Side-chain preferences of a minibinder against an Anaerolineaceae oxidase-domain protein

A tryptophan on a loop marks the site considered here on the target, a pyridoxamine 5'-phosphate oxidase N-terminal domain-containing protein from Anaerolineaceae. The site also takes in a polar stretch and a largely hydrophobic helix face, and a 67-residue minibinder meets it with three helices and a loop. All structures and changes in binding described below are computed predictions, not measurements.

Target sequence: MEHTPVTLPPWAQKAQFINLTTFRRNGQAVPTPVWFVAHEGRLYVMTNIQSGKAKRIRATGKARVAPSDVHGNPLGEFVEVRARPVEDESLRRALDAAFDRKYGIQRKIISLVANLRARQTGAPMYFIELELLDTPR

Starting binder, the initial lead: MTKKEIKKELLKKFLKDLSKIFQELYDASKKAGDYPDPPEYYWAAEYYLNRRGYTIEQFVEELKKVQ

Computed backbone of the complex, before any changes:
Amino acid sequence: MEHTPVTLPPWAQKAQFINLTTFRRNGQAVPTPVWFVAHEGRLYVMTNIQSGKAKRIRATGKARVAPSDVHGNPLGEFVEVRARPVEDESLRRALDAAFDRKYGIQRKIISLVANLRARQTGAPMYFIELELLDTPR
Amino acid sequence: MTKKEIKKELLKKFLKDLSKIFQELYDASKKAGDYPDPPEYYWAAEYYLNRRGYTIEQFVEELKKVQ
């Protein structure tokens, strides 16, 4: 059986940030800038399990993404995505390694600064899978 | 004063200030029922450093040298 790879947008290989827009129950859009990695034809985001975006995704399964600057200003077209929590442990380990390869220096800055004070988060890394529903142009 | 002494004390001040900024960001987000993501911490650090004439890349390089 042949396996056809899913083609991600060209920006997925070089962008440092995406605008991840999630939705409240009333439909209100909530844009946030996030780090992401591309892995096996899908995009993945790392966030706190108790974050507002994680809660909204658990409630709706809907989001849209665009490449962005660090402030979340879109640099390209938005794409609708299906968003799901990552529950597979081996995938979580692979994603943690992928984020470390892409953002290792930046993660070290945050870790070093956080360690100057008592640790603020004890929660494990929470990953969200983003499957593109249409290819942006 | 030598360059090394000024760098170490300045680096210590930057780390202390950033720790306080990160704590304030975390507290404000948590009060609103949310948590900051890594880009928000990174942006706060970049904003703080840029106003003082440094890039975040320069800061990272100095951290690597001093450990």

The first design combines D37E and P39S. In the binder's loop, D37 hydrogen-bonds to target T47 and forms a salt bridge with K53, while P39, in helix 2, rests against target F17, V34 and W35. The design ranks lower than the start, and no reliable bound arrangement is predicted. A longer acid may misplace the charge, or serine may cover the hydrophobic patch poorly, but the effects cannot be separated.

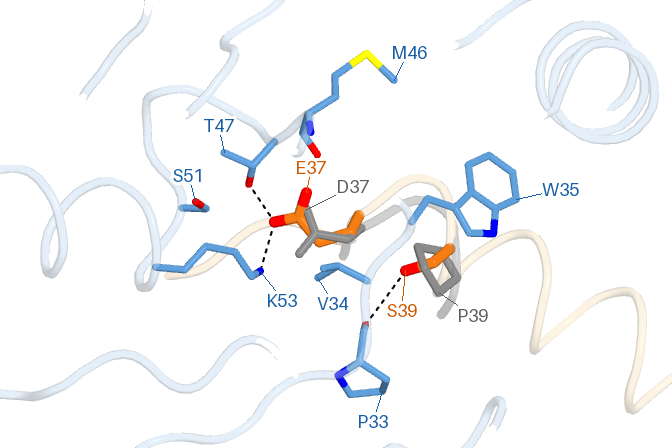
D37E and P39S near target V34, W35, T47 and K53, with old side chains gray, new ones orange and target residues blue. In every panel, a dashed line is a polar contact in that particular model; the text counts only contacts that most of the models share.

F22V and D34N alter a helix 1 residue lying against target V113 and a loop residue that hydrogen-bonds to the backbone of target G52. This pair ranks lower, with the binder's placement uncertain. Either lost aromatic bulk or lost charge could be responsible.

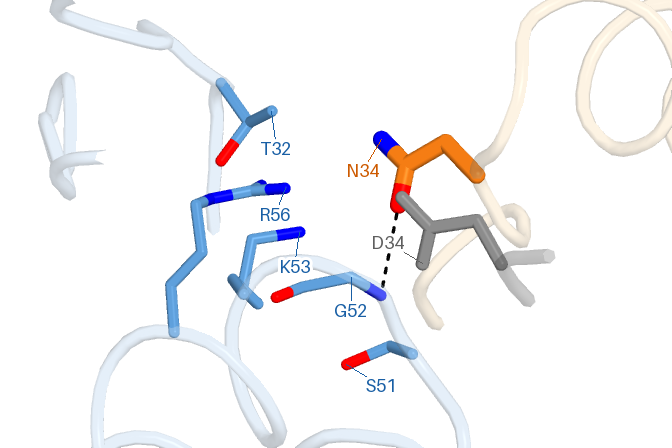
D34N beside target S51, G52, K53 and R56.

P39E, made alone, replaces the proline that meets target F17, V34 and W35. It ranks lower and yields no dependable model of the complex, probably because a carboxylate is costly to bury against nonpolar side chains.

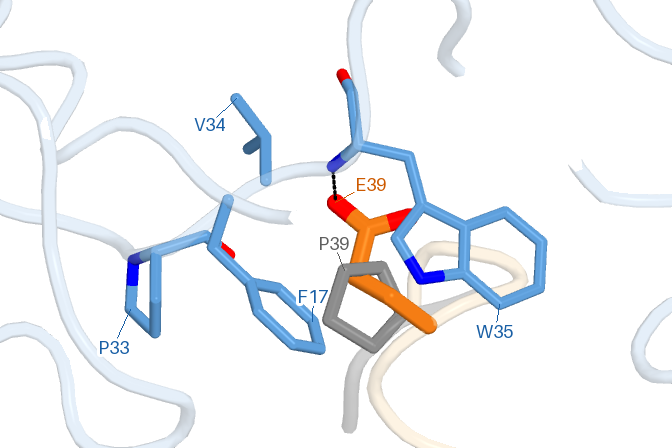
P39E with target F17, V34 and W35.

G33Y puts a ring on a loop glycine that only grazes target G52. The result ranks lower, and its position on the target is unresolved. The loop may need the small size or backbone freedom of glycine.

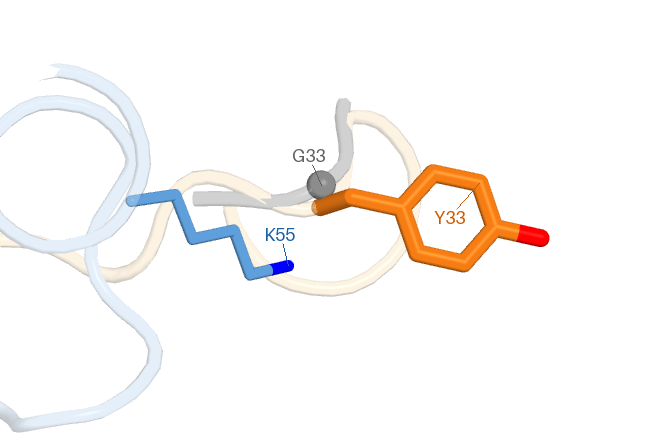
G33Y near target K55.

P39F offers target F17, V34 and W35 an aromatic ring in place of proline. The ranking is essentially unchanged. Phenylalanine keeps F17 and W35 and trades V34 for target P33 and V70; elsewhere, binder P38 gains target M125 and binder V60 loses target I105. Taken with the serine and glutamate designs, this suggests that nonpolar character matters more here than proline itself.

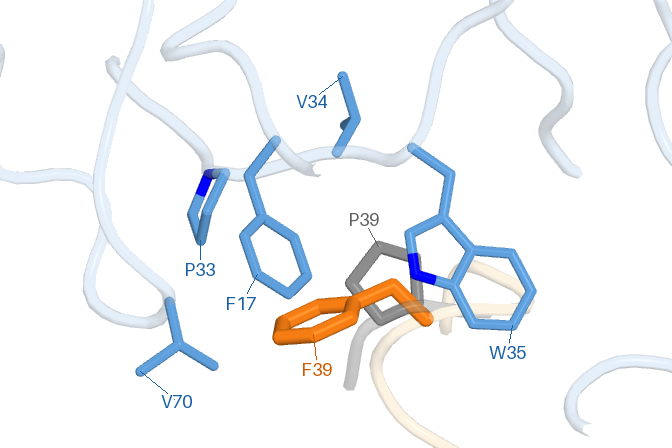
P39F among target F17, P33, W35 and V70.

In helix 1, L18M changes a residue in contact with target V113. The design ranks level with the start. Methionine holds the same contact and seems an equivalent hydrophobic partner, although binder L15 now also reaches target L112.

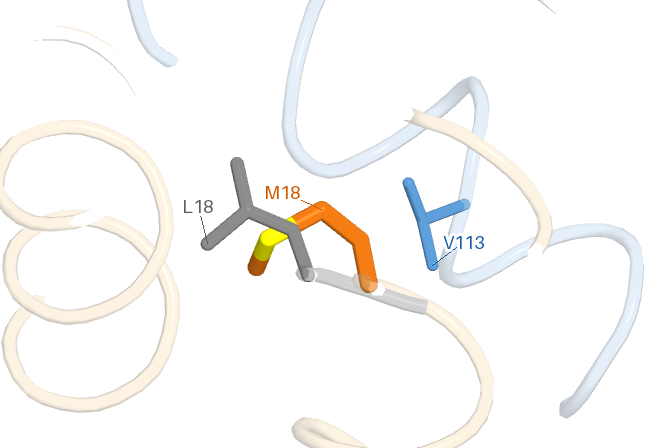
L18M beside target V113.

W43V removes a helix 2 tryptophan that lies against target V70 and H71 and hydrogen-bonds to the latter. The ranking hardly moves, and the start remains the current lead. Valine retains only V70, so the bond to H71 appears to add little.

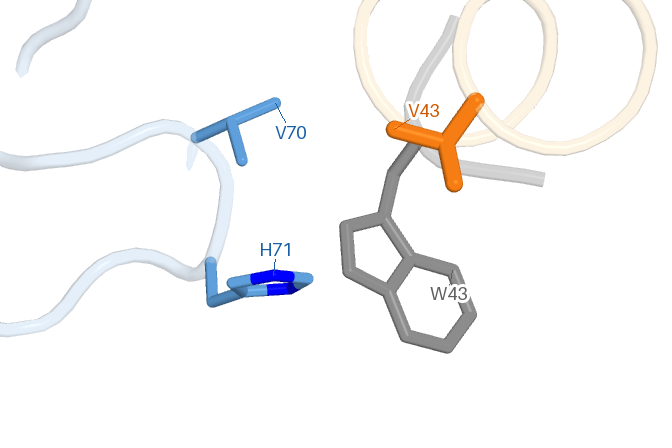
W43V with target V70 and H71.

W43Y replaces that tryptophan, facing target V70 and H71, with a smaller aromatic residue. It ranks higher and becomes the current lead. Tyrosine touches both residues without the hydrogen bond. It may fit more comfortably, though the contacts alone do not explain the gain.

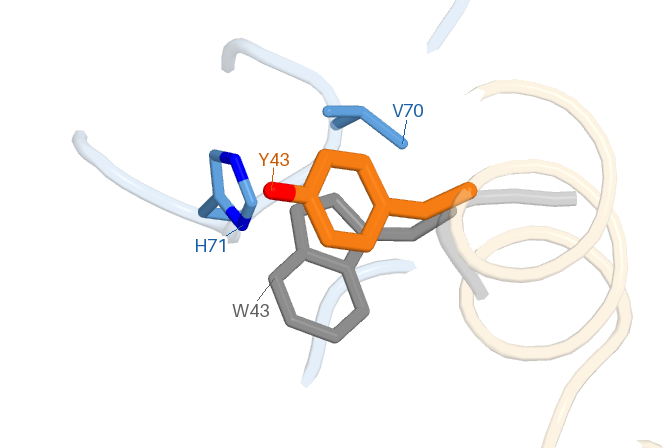
W43Y with target V70 and H71.

P38L changes the helix 2 proline that sits against target W35. The design ranks lower than the current lead, with no trustworthy bound structure. Leucine may crowd the tryptophan, or the start of the helix may depend on proline's rigidity.

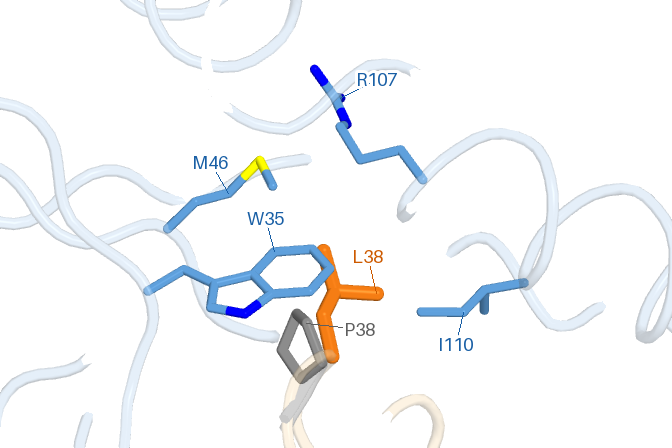
P38L near target W35, M46 and I110.

Q23K replaces a helix 1 glutamine that leans on and hydrogen-bonds to target R117. It ranks about the same and is not kept. Lysine makes only glancing contact with the like-charged arginine, which suggests that the original bond is dispensable.

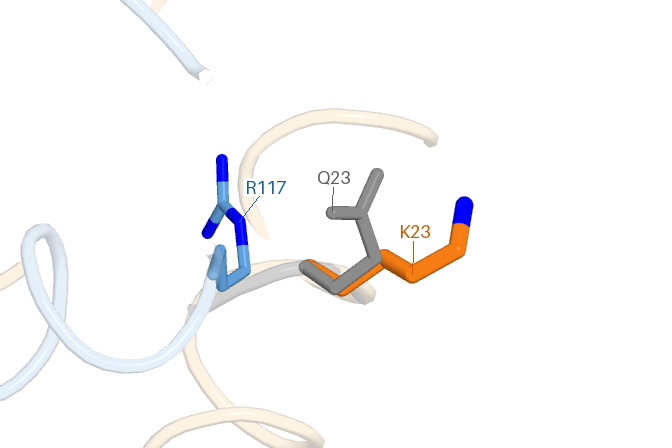
Q23K beside target R117.

In helix 3, I56V trims one carbon from a side chain resting on target I109. This design ranks higher, and the substitution is carried forward. Valine still meets I109, and binder Y42 now does too, perhaps because the smaller residue lets the helices settle around it.

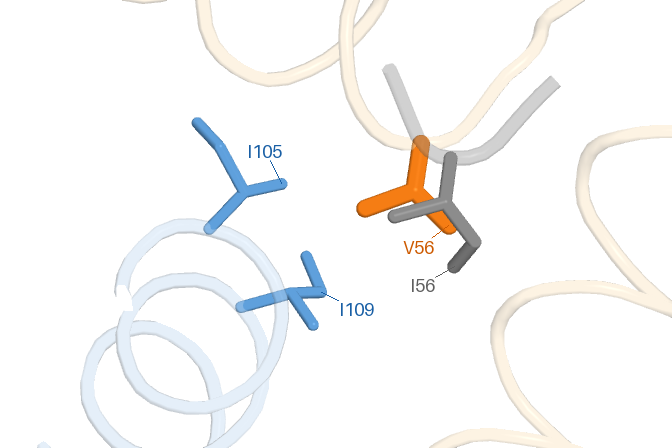
I56V with target I105 and I109.

Y35Q replaces a loop tyrosine that, in the current lead, covers target N48 and Q50 and hydrogen-bonds to Q50. The variant ranks lower. Glutamine touches and hydrogen-bonds to N48 but gives up Q50, so the new bond apparently cannot make up for the ring's broader coverage.

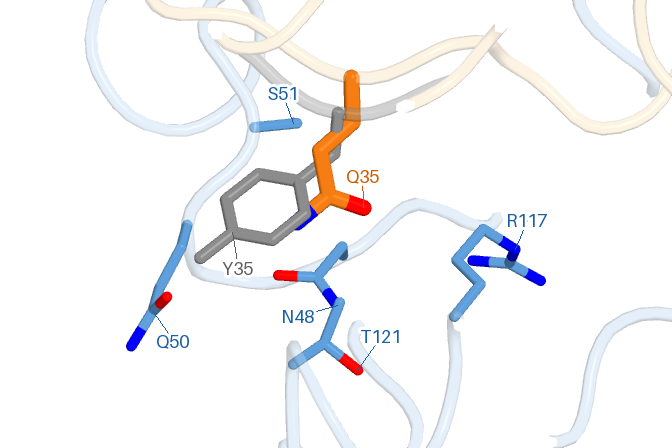
Y35Q near target N48 and Q50.

K20D and E57K reverse two binder charges: K20 in helix 1 has no persistent target contact, and E57 in helix 3 just brushes target I105. Together they rank higher, and both are kept. Neither residue gains a contact, though binder V60 picks up packing against target I109 and L112. Longer-range electrostatics may contribute, but neither substitution can be credited alone.

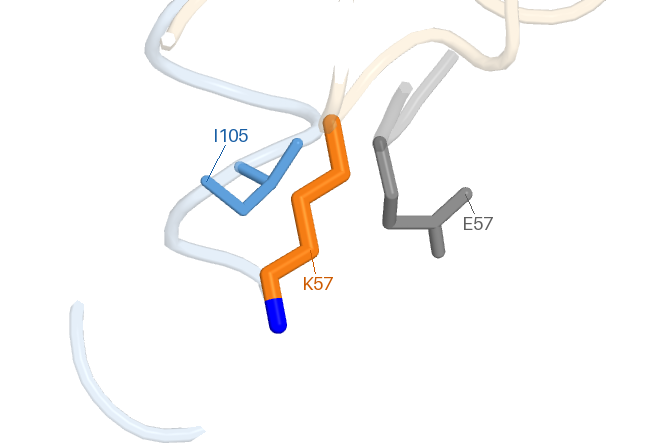
E57K beside target I105.

K16E reverses another helix 1 charge that lacks a stable partner on the target. It ranks higher and joins the current lead. Glutamate lies against target L116, and binder D20 now forms a salt bridge with target R117, while binder L15 loses L116 and binder Q23 loses its bond to R117. A more acidic helix face plausibly suits that arginine.

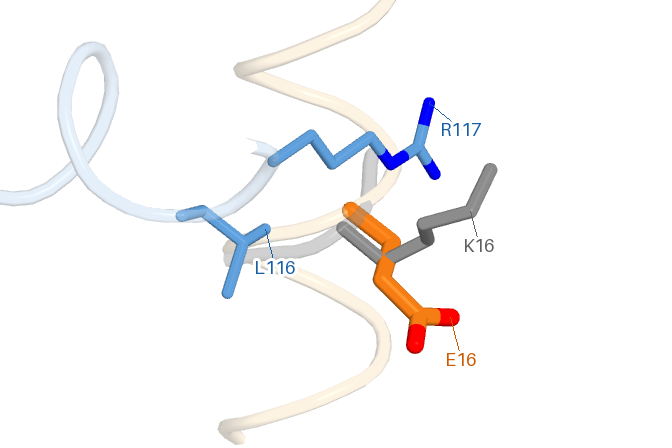
K16E with target L116 and R117.

Y43L exchanges the ring on target V70 and H71 for an aliphatic side chain. The two designs rank about equally, so tyrosine stays. Leucine keeps only V70, and binder P38 gains target M46. As with valine, contact with H71 seems optional.

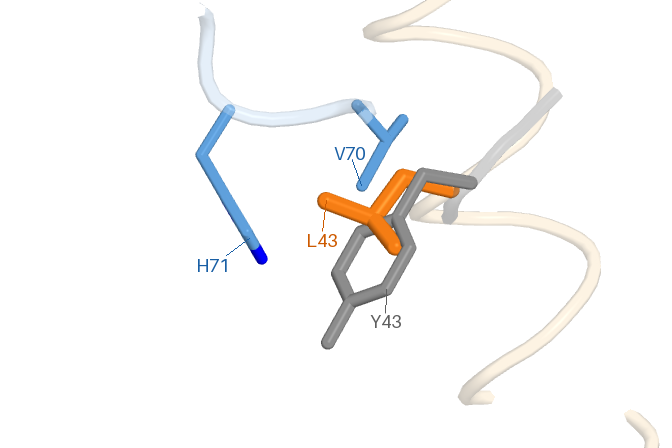
Y43L with target V70 and H71.

Y42H and L63Y change a helix 2 residue touching target Q106 and I109 and a helix 3 residue that scarcely reaches target L112. The combination ranks higher and becomes the current lead. H42 retains only Q106, whereas Y63 packs against L112. Binder L15, Y26 and P38 also gain target V113, G122 and M46, respectively. The interface may be settling more closely as a whole, but each substitution's share is unknown.

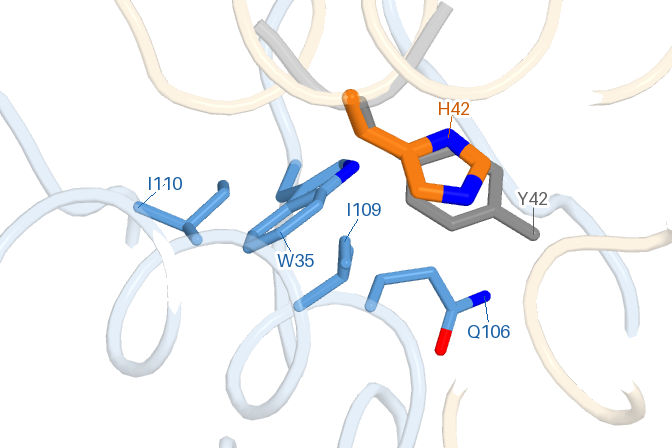
Y42H near target W35, Q106, I109 and I110.

F22T and K57H replace the phenylalanine now spanning target I110 and V113 and the lysine now resting on target I105. This design ranks far lower. H57 keeps I105, but T22 holds only V113. Binder Y26 and P38 lose target G122 and M46, while binder S19 gains a hydrogen bond to target R117 and binder D37 packs against target K53. Lost hydrophobic bulk at position 22 would also fit the F22V design, although neither design isolates it.

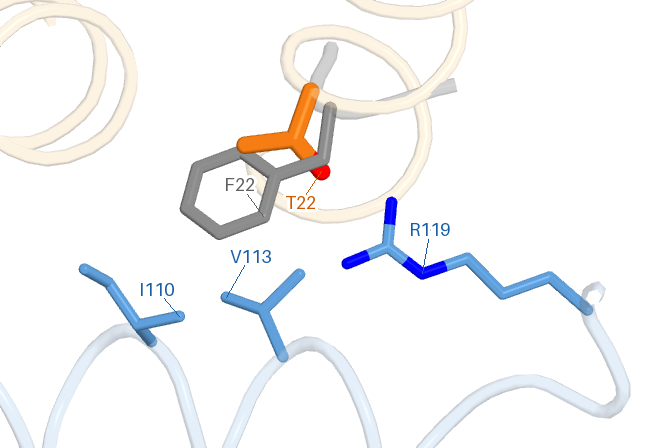
F22T with target I110 and V113.

The best design overall thus carries K16E, K20D, Y42H, W43Y, I56V, E57K and L63Y. It ranks far higher than the start, and its interface is predicted with confidence.

Final binder: MTKKEIKKELLKKFLEDLSDIFQELYDASKKAGDYPDPPEYHYAAEYYLNRRGYTVKQFVEEYKKVQ

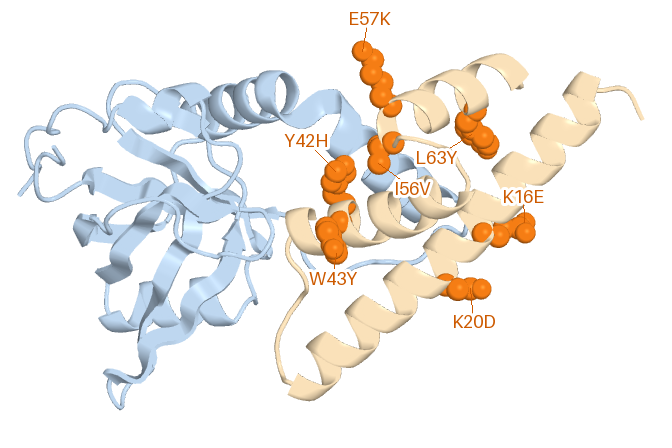
The final complex, with the target pale blue, the binder pale orange and side chains that differ from the start as orange spheres.

The predictions favor a binder that covers the region around target W35 with nonpolar residues: proline at binder position 38, and proline or phenylalanine at 39. In the preceding loop they favor glycine at 33 and tyrosine at 35, the latter over target N48 and Q50. Binder D34 and D37 supply polar links to target G52, T47 and K53, though neither is varied alone. Tyrosine at 43 suits target V70 and H71, and leucine does about as well.

Along the target helix from I105 to L116, the favored binder presents hydrophobic side chains at 15, 18, 22, 59 and 60 and a compact valine at 56, with Y63 and H42 supported only as a pair. Acidic residues at 16 and 20 face target R117, the latter introduced together with K57. The predictions argue against an acid at 39, leucine at 38, bulk at 33, loss of the ring at 35 and, less certainly, a small residue at 22. They give little reason to preserve the hydrogen bonds from binder positions 23 and 43 for their own sake.